# Nanobody design against a Micrococcaceae helix-turn-helix protein

The target is a helix-turn-helix domain-containing protein from Micrococcaceae.

Target sequence, possibly one domain of the protein: MIVKHIKSDTPPTLPLWPDAAHELGIGRSTAYELVRTNQFPIRVLRLGKKILVSRADLNRYLGIDPDHAA

Starting nanobody, numbered sequentially along the chain: QVQLQESGGGLVQAGGSLRLSCAASGSISSILRMGWYRQAPGKEREFVAAIVIGGNTYYADSVKGRFTISRDNAKNTVYLQMNSLKPEDTAVYYCAVGDVGNRGYLYWGQGTQVTVSS

The two are predicted to dock like this:
């Protein structure tokens, strides 16, 4: 059995702006517009006024972690 | 439906170069990310390189410094310049594209064979 090591200092989520938007190469208004219109390509989590993105989902979208979609 | 067509593969001697192209067509609203993966016989498909709409690029460690990804937004086309090729780069190379509104799923091409001989 192979056990994957996961570093404990990697946050499971990151803010839409600036973190996720910068990694996607889009500006602030574009990022919020895509979320507002339900066109953001990664599922978002809303925590009050904060919009967060899963680190795992972002990595999968960027290709850093191979796509596991069915 | 999105269609992806890879081209530019072939046989090359170690130390040589190849340039891959991938053109996206069909029902695409806006390309956020294009990239390349590869799969050698008996191995899992692995990430090679990606470029996002703002121009940021990402590379697997095994290809950094040797491969360069670029795109032509007007043509919805991504390129992979592969220099200093090694036999271990031998694989089928797949283009993968993510657009706005695809909920994070990637569209995949049919693949192009790259063979690097010693």
């Amino acid at each position: 059995m192979i056990v994957k090591h996961i570093k404990s200092d990697t946050p499971p989520t990151l803010p839409l702006w600036p973190d996720a938007a910068h990694e996607l190469g889009i500006g602030r208004s574009t990022a919020y517009e895509l979320v507002r219109t339900n066109q953001f390509p990664i599922r978002v989590l809303r925590l009050g006024k904060k919009i967060l993105v899963s680190r795992a989902d972002l990595n999968r979208y960027l290709g850093i972690d191979p796509d596991h979609a069915a | 439906q999105v269609q992806l067509q890879e081209s530019g593969g072939g046989l090359v001697q170690a130390g040589g170069s190849l340039r891959l192209s991938c053109a996206a067509s069909g029902s695409i609203s806006s390309i956020l990310r294009m990239g390349w993966y590869r799969q050698a016989p008996g191995k899992e498909r692995e990430f090679v390189a990606a470029i996002v709409i703002g121009g940021n690029t990402y590379y697997a460690d095994s290809v950094k410094g040797r491969f360069t990804i670029s795109r032509d937004n007007a043509k919805n086309t991504v390129y992979l310049q592969m220099n200093s090729l090694k036999p271990e780069d031998t694989a089928v190379y797949y283009c993968a594209v993510g657009d706005v509104g695809n909920r994070g799923y990637l569209y995949w091409g049919q693949g192009t064979q790259v063979t690097v001989s010693s």

All structures and binding effects described here are predicted by computation, and none has been measured in the laboratory.

## Y105W

Replacing the nanobody's Tyr105, in CDR3, with tryptophan makes the modelled interaction weaker. The starting design has no reliable placement on the target, and the larger ring does not give it one, so there are no contacts to explain the result. We keep the starting sequence as the working design.

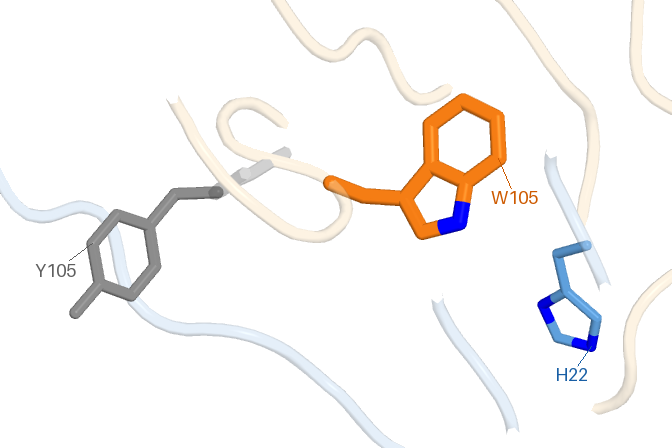
Y105W near target His22, with the old binder overlaid on the new pose, the old side chain in gray, the new one in orange and target residues in blue. Here and below, any dashes link polar atoms that lie close in one sampled model; the discussion ignores those that don't recur across predictions.

## I53P

With proline in place of Ile53 in CDR2, the nanobody is predicted to bind worse. Proline restricts the backbone and removes an amide hydrogen, but neither version docks convincingly, so we cannot say whether that matters here. The change is dropped.

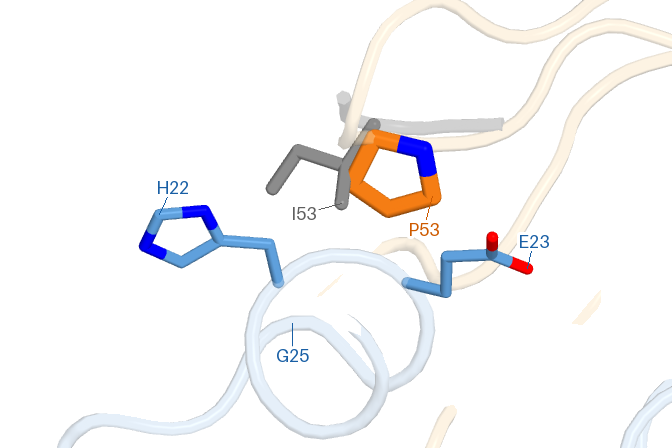
I53P with target His22, Glu23 and Gly25, the old binder overlaid on the new pose.

## V52T

Predicted affinity falls when Val52 of CDR2 becomes threonine. The shape is nearly the same, with a hydroxyl replacing a methyl. This position may prefer a nonpolar group, although the pose is too uncertain on both sides of the comparison to show it. Valine stays.

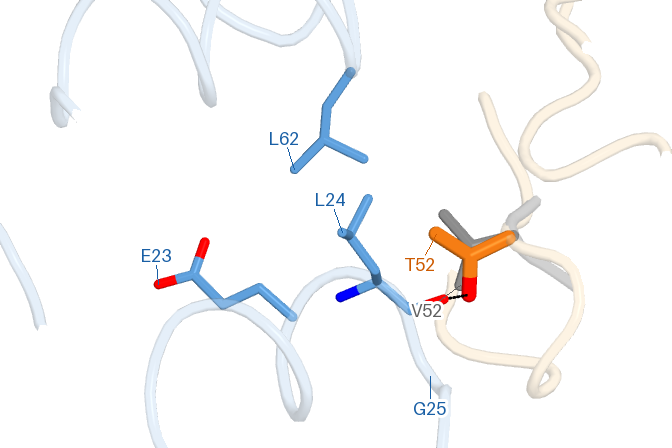
V52T beside target Glu23, Leu24, Gly25 and Leu62.

## G101P, G104S and L106I

These three CDR3 changes together make the modelled interface deteriorate. Two flexible glycines are lost, and the branch in side chain 106 moves closer to the backbone. The nanobody still has no settled position, so the loss cannot be traced to any contact or single change. None is kept.

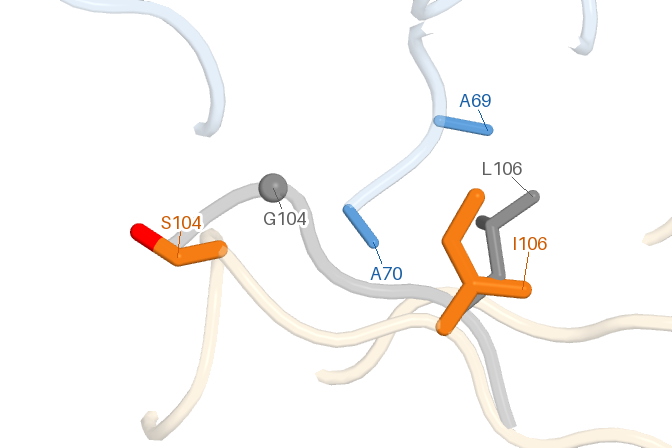
G104S and L106I near target Ala69 and Ala70, the old binder overlaid on the new pose.

## L106F

When Leu106 in CDR3 becomes phenylalanine, the modelled interaction gets stronger. We now have a pose worth interpreting, in which Phe106 lies against Tyr61, a helical residue of the target. A flat aromatic ring offers a tyrosine a broader, more rigid surface than leucine does, which probably helps hold the nanobody in place. This variant becomes the working design.

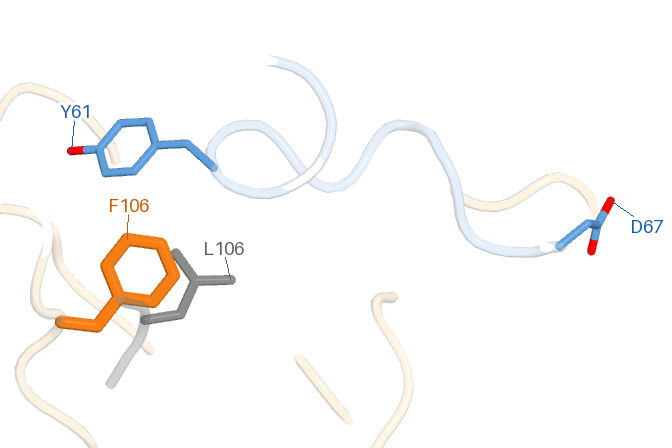
L106F with target Tyr61 and Asp67.

## R33W

Exchanging Arg33 in CDR1 for tryptophan leaves the nanobody predicted to bind much worse. The arginine rests against target Tyr61 and hydrogen-bonds to its backbone, whereas the variant has no dependable pose. Tryptophan can also donate a hydrogen bond, but its rigid ring may be hard to accommodate with the surrounding loops as they stand. The working design retains arginine.

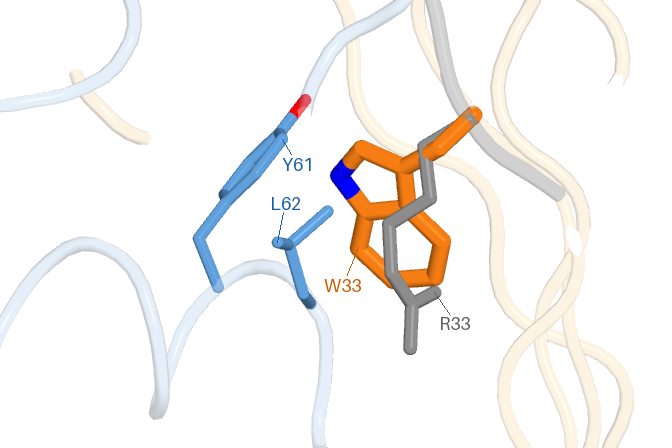
R33W with target Tyr61 and Leu62, the variant overlaid on the earlier design's pose.

## G54N

Predicted affinity falls sharply with asparagine at Gly54 in CDR2. The glycine only grazes target Leu24 and Gly25, where a helix gives way to a loop, and after the change the docking becomes uncertain. Such light contact does not explain so large a loss, though the added side chain may disturb this version of CDR2. We stay with glycine.

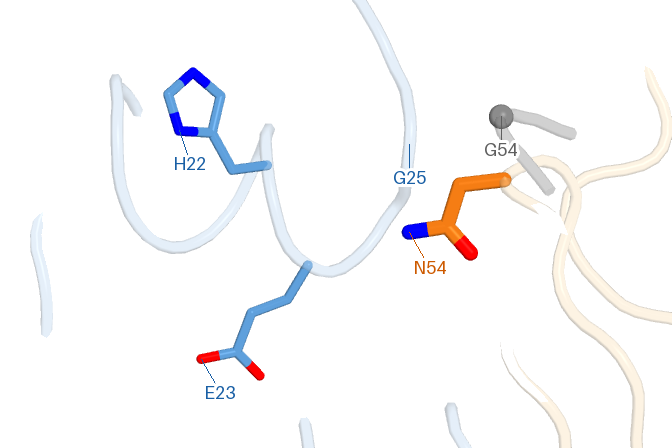
G54N near target His22, Glu23 and Gly25.

## V52P

Putting proline at CDR2 position 52 makes the modelled interaction much weaker. Val52 sits against target Leu24, a natural hydrophobic pairing, and the proline variant loses its defined pose. Proline probably both reshapes the backbone and presents less surface to the leucine. Valine is retained.

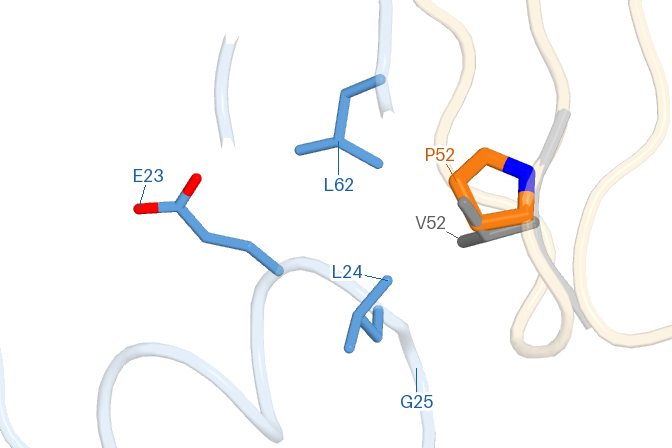
V52P with target Glu23, Leu24, Gly25 and Leu62, the variant overlaid on the earlier design's pose.

## S30L

The modelled interface improves when Ser30 in CDR1 becomes leucine. The serine makes no consistent contact, and the leucine only brushes target Leu34, but other contacts shift. The nanobody's Leu32 now lies against Leu34, while its Val100 loses contact with that residue, and the backbone of its Gly98 gains a hydrogen bond to target Tyr61. The benefit may therefore come as much from a resettling of the loops as from the new side chain. S30L joins L106F in the working design.

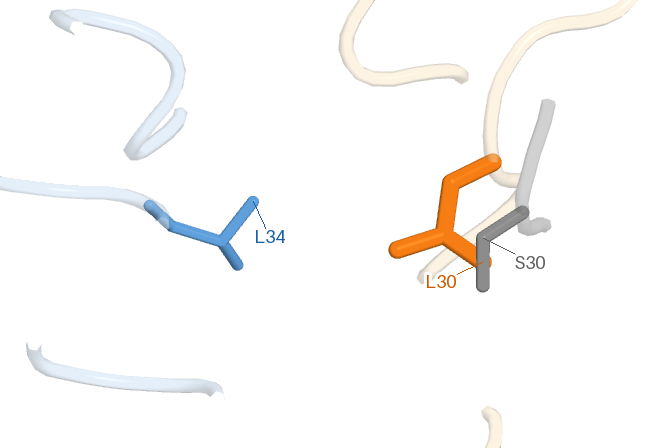
S30L next to target Leu34.

## R33W, I53P and G54N

With these three changes across CDR1 and CDR2, the nanobody is predicted to bind better. By this stage Arg33 hydrogen-bonds to the backbones of both target Tyr61 and Leu62. Trp33 preserves those bonds and the contact with Tyr61, and adds packing against Leu62. Pro53 skims target Leu24, Gly25 and Ile26, just as isoleucine does. Asn54 keeps the backbone-to-backbone hydrogen bond that Gly54 makes with target Gly25, and also nestles against that residue.

Elsewhere, the nanobody's Val52 gains contact with Gly25, its Val100 returns to target Leu34, and its Gly98 gives up the bond to Tyr61.

Each of these changes lowered predicted affinity when made alone in an earlier design. They may support one another, with proline perhaps shaping CDR2 for the asparagine, or they may depend on Leu30, which those designs lacked. We cannot separate these possibilities or credit any one change. All three are carried forward.

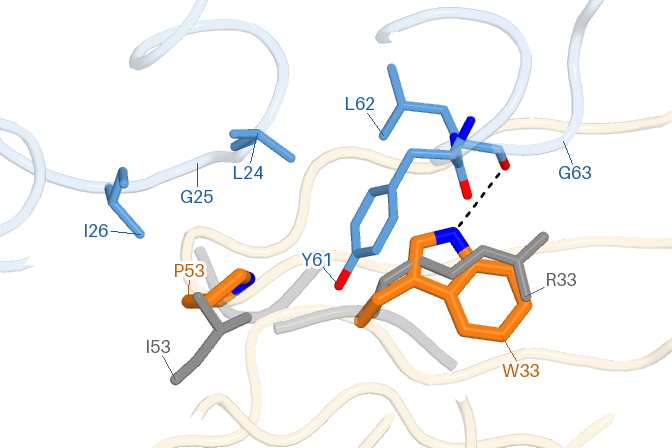
R33W and I53P with target Leu24, Gly25, Ile26, Tyr61, Leu62 and Gly63.

## V52I

Lengthening Val52 in CDR2 to isoleucine makes predicted affinity fall steeply. Valine fits against target Leu24 and Gly25, and a single extra carbon leaves the nanobody without a reliable pose. Taken with the threonine and proline results, this suggests a snug site that is sensitive to size, polarity and backbone shape. The working design is unchanged.

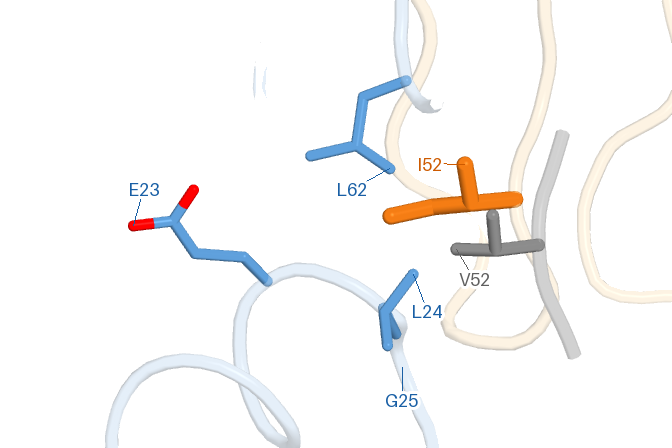
V52I beside target Glu23, Leu24, Gly25 and Leu62.

## Y105K

With lysine replacing Tyr105 in CDR3, the modelled interface deteriorates badly. Neither residue makes lasting contact with the target, so the contacts offer no explanation. Since tryptophan also fared worse here, tyrosine may help support the loop that presents Phe106, but that is conjecture. Tyr105 stays.

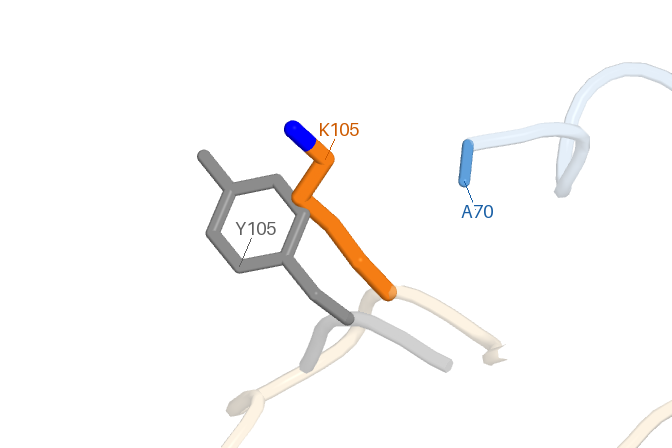
Y105K near target Ala70.

## F106N

The modelled interaction gets far weaker when Phe106 in CDR3 becomes asparagine. A small polar amide replaces the ring that meets target Tyr61, and the pose is no longer well defined. Together with the earlier gain over leucine, this argues that the phenyl ring is an important anchor. We keep it.

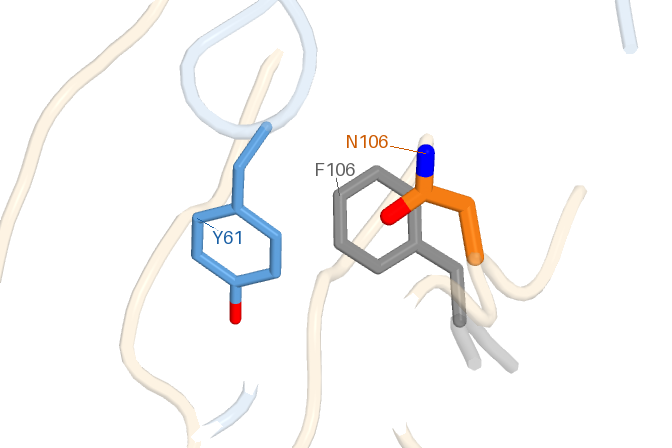
F106N with target Tyr61.

## A50K, N54L and V100H

Combining two CDR2 changes with one in CDR3 gives a variant predicted to bind much worse. In the working design, Ala50 lightly meets target Leu62, Asn54 contacts and hydrogen-bonds with Gly25, and Val100 lies against Leu34 and Gln39. The variant has no trustworthy pose. Lysine brings a long, charged side chain near a leucine, Leu54 may suit the turn less well, and histidine is larger and more polar than valine. Any of these could be responsible, and all are discarded.

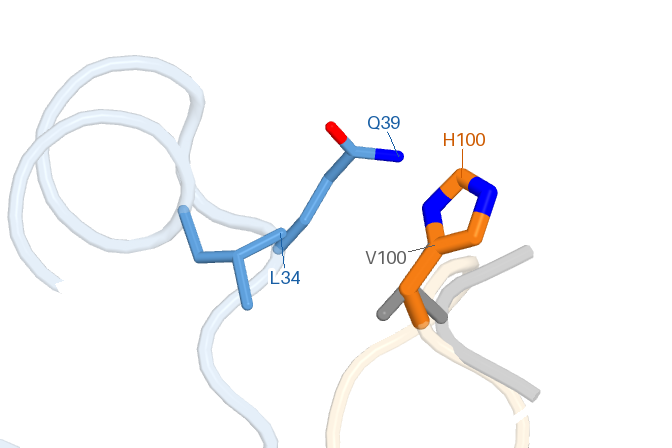
V100H with target Leu34 and Gln39, the variant overlaid on the earlier design's pose.

## L32W, Y58F and F106W

Predicted affinity falls a long way with this set, which alters one residue in each CDR. Beforehand, Leu32 sits against target Leu34 and Pro41, and Phe106 against Tyr61. Tyr58 rests on target Leu62 and Ile64 and hydrogen-bonds to the backbone of Glu23. Afterwards the nanobody cannot be placed with confidence. The tryptophans may crowd their sites, and Phe58 lacks the hydroxyl that probably makes the bond, but their effects cannot be disentangled. The set is not adopted.

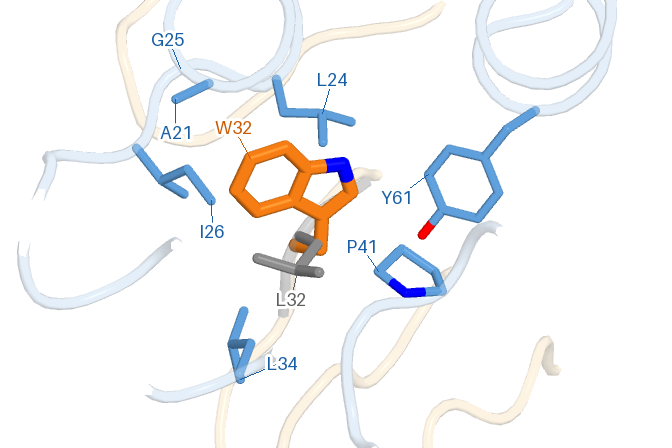
L32W among target Ala21, Leu24, Gly25, Ile26, Leu34, Pro41 and Tyr61, the variant overlaid on the earlier design's pose.

## V100I, G104F and F106L

After these three CDR3 changes, the modelled interaction is much weaker. The working design has Val100 against target Leu34 and Gln39, Gly104 just reaching Pro41 and Tyr61, and Phe106 against Tyr61. That arrangement gives way to an uncertain pose. Returning to Leu106 undoes an earlier gain and is a plausible cause, although the added bulk at positions 100 and 104 could also contribute. The working design stands.

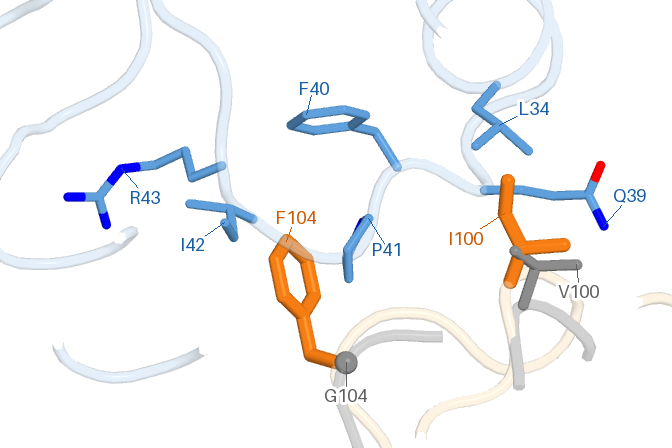
V100I and G104F with target Leu34, Gln39, Phe40, Pro41, Ile42 and Arg43, the variant overlaid on the earlier design's pose.

## The resulting design

The best design overall carries S30L, R33W, I53P, G54N and L106F. It is predicted to bind far better than the starting nanobody, with moderate confidence in the modelled interface.

Final sequence: QVQLQESGGGLVQAGGSLRLSCAASGSISLILWMGWYRQAPGKEREFVAAIVPNGNTYYADSVKGRFTISRDNAKNTVYLQMNSLKPEDTAVYYCAVGDVGNRGYFYWGQGTQVTVSS

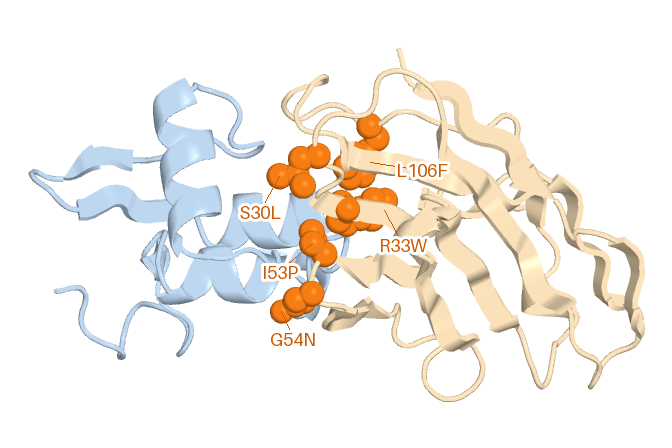
The whole final complex, with the target in pale blue, the binder in pale orange and the side chains that differ from the start as orange spheres.

## What this target wants from a binder

The predictions favor largely hydrophobic packing, supplemented by hydrogen bonds to the target's backbone. Around target Tyr61 to Ile64, they favor aromatic side chains. The nanobody's Phe106 meets Tyr61 and has the clearest support from single changes. Its Trp33 covers Tyr61 and Leu62 while bonding to their backbones, and its framework residue Phe47 lies against Gly63. Its Tyr58 contacts Leu62 and Ile64 and bonds to the backbone of Glu23.

At target Leu24 and Gly25, the predictions favor a close-fitting CDR2, with valine at 52 and a backbone hydrogen bond from position 54. Asn54, Pro53 and Trp33 are supported only as a group, in a design containing Leu30. Around target Leu34, Gln39 and Pro41, the model uses modest aliphatic side chains, the nanobody's Leu32 and Val100, with Leu30 favored at the edge.

The predictions argue against threonine, proline or isoleucine at 52, against giving up the phenyl ring at 106, and against replacing Tyr105 with lysine or tryptophan. Extra bulk at 32, 50, 100 or 104 and loss of the Tyr58 hydroxyl also call for caution, though these appear only in combinations that are predicted to bind worse.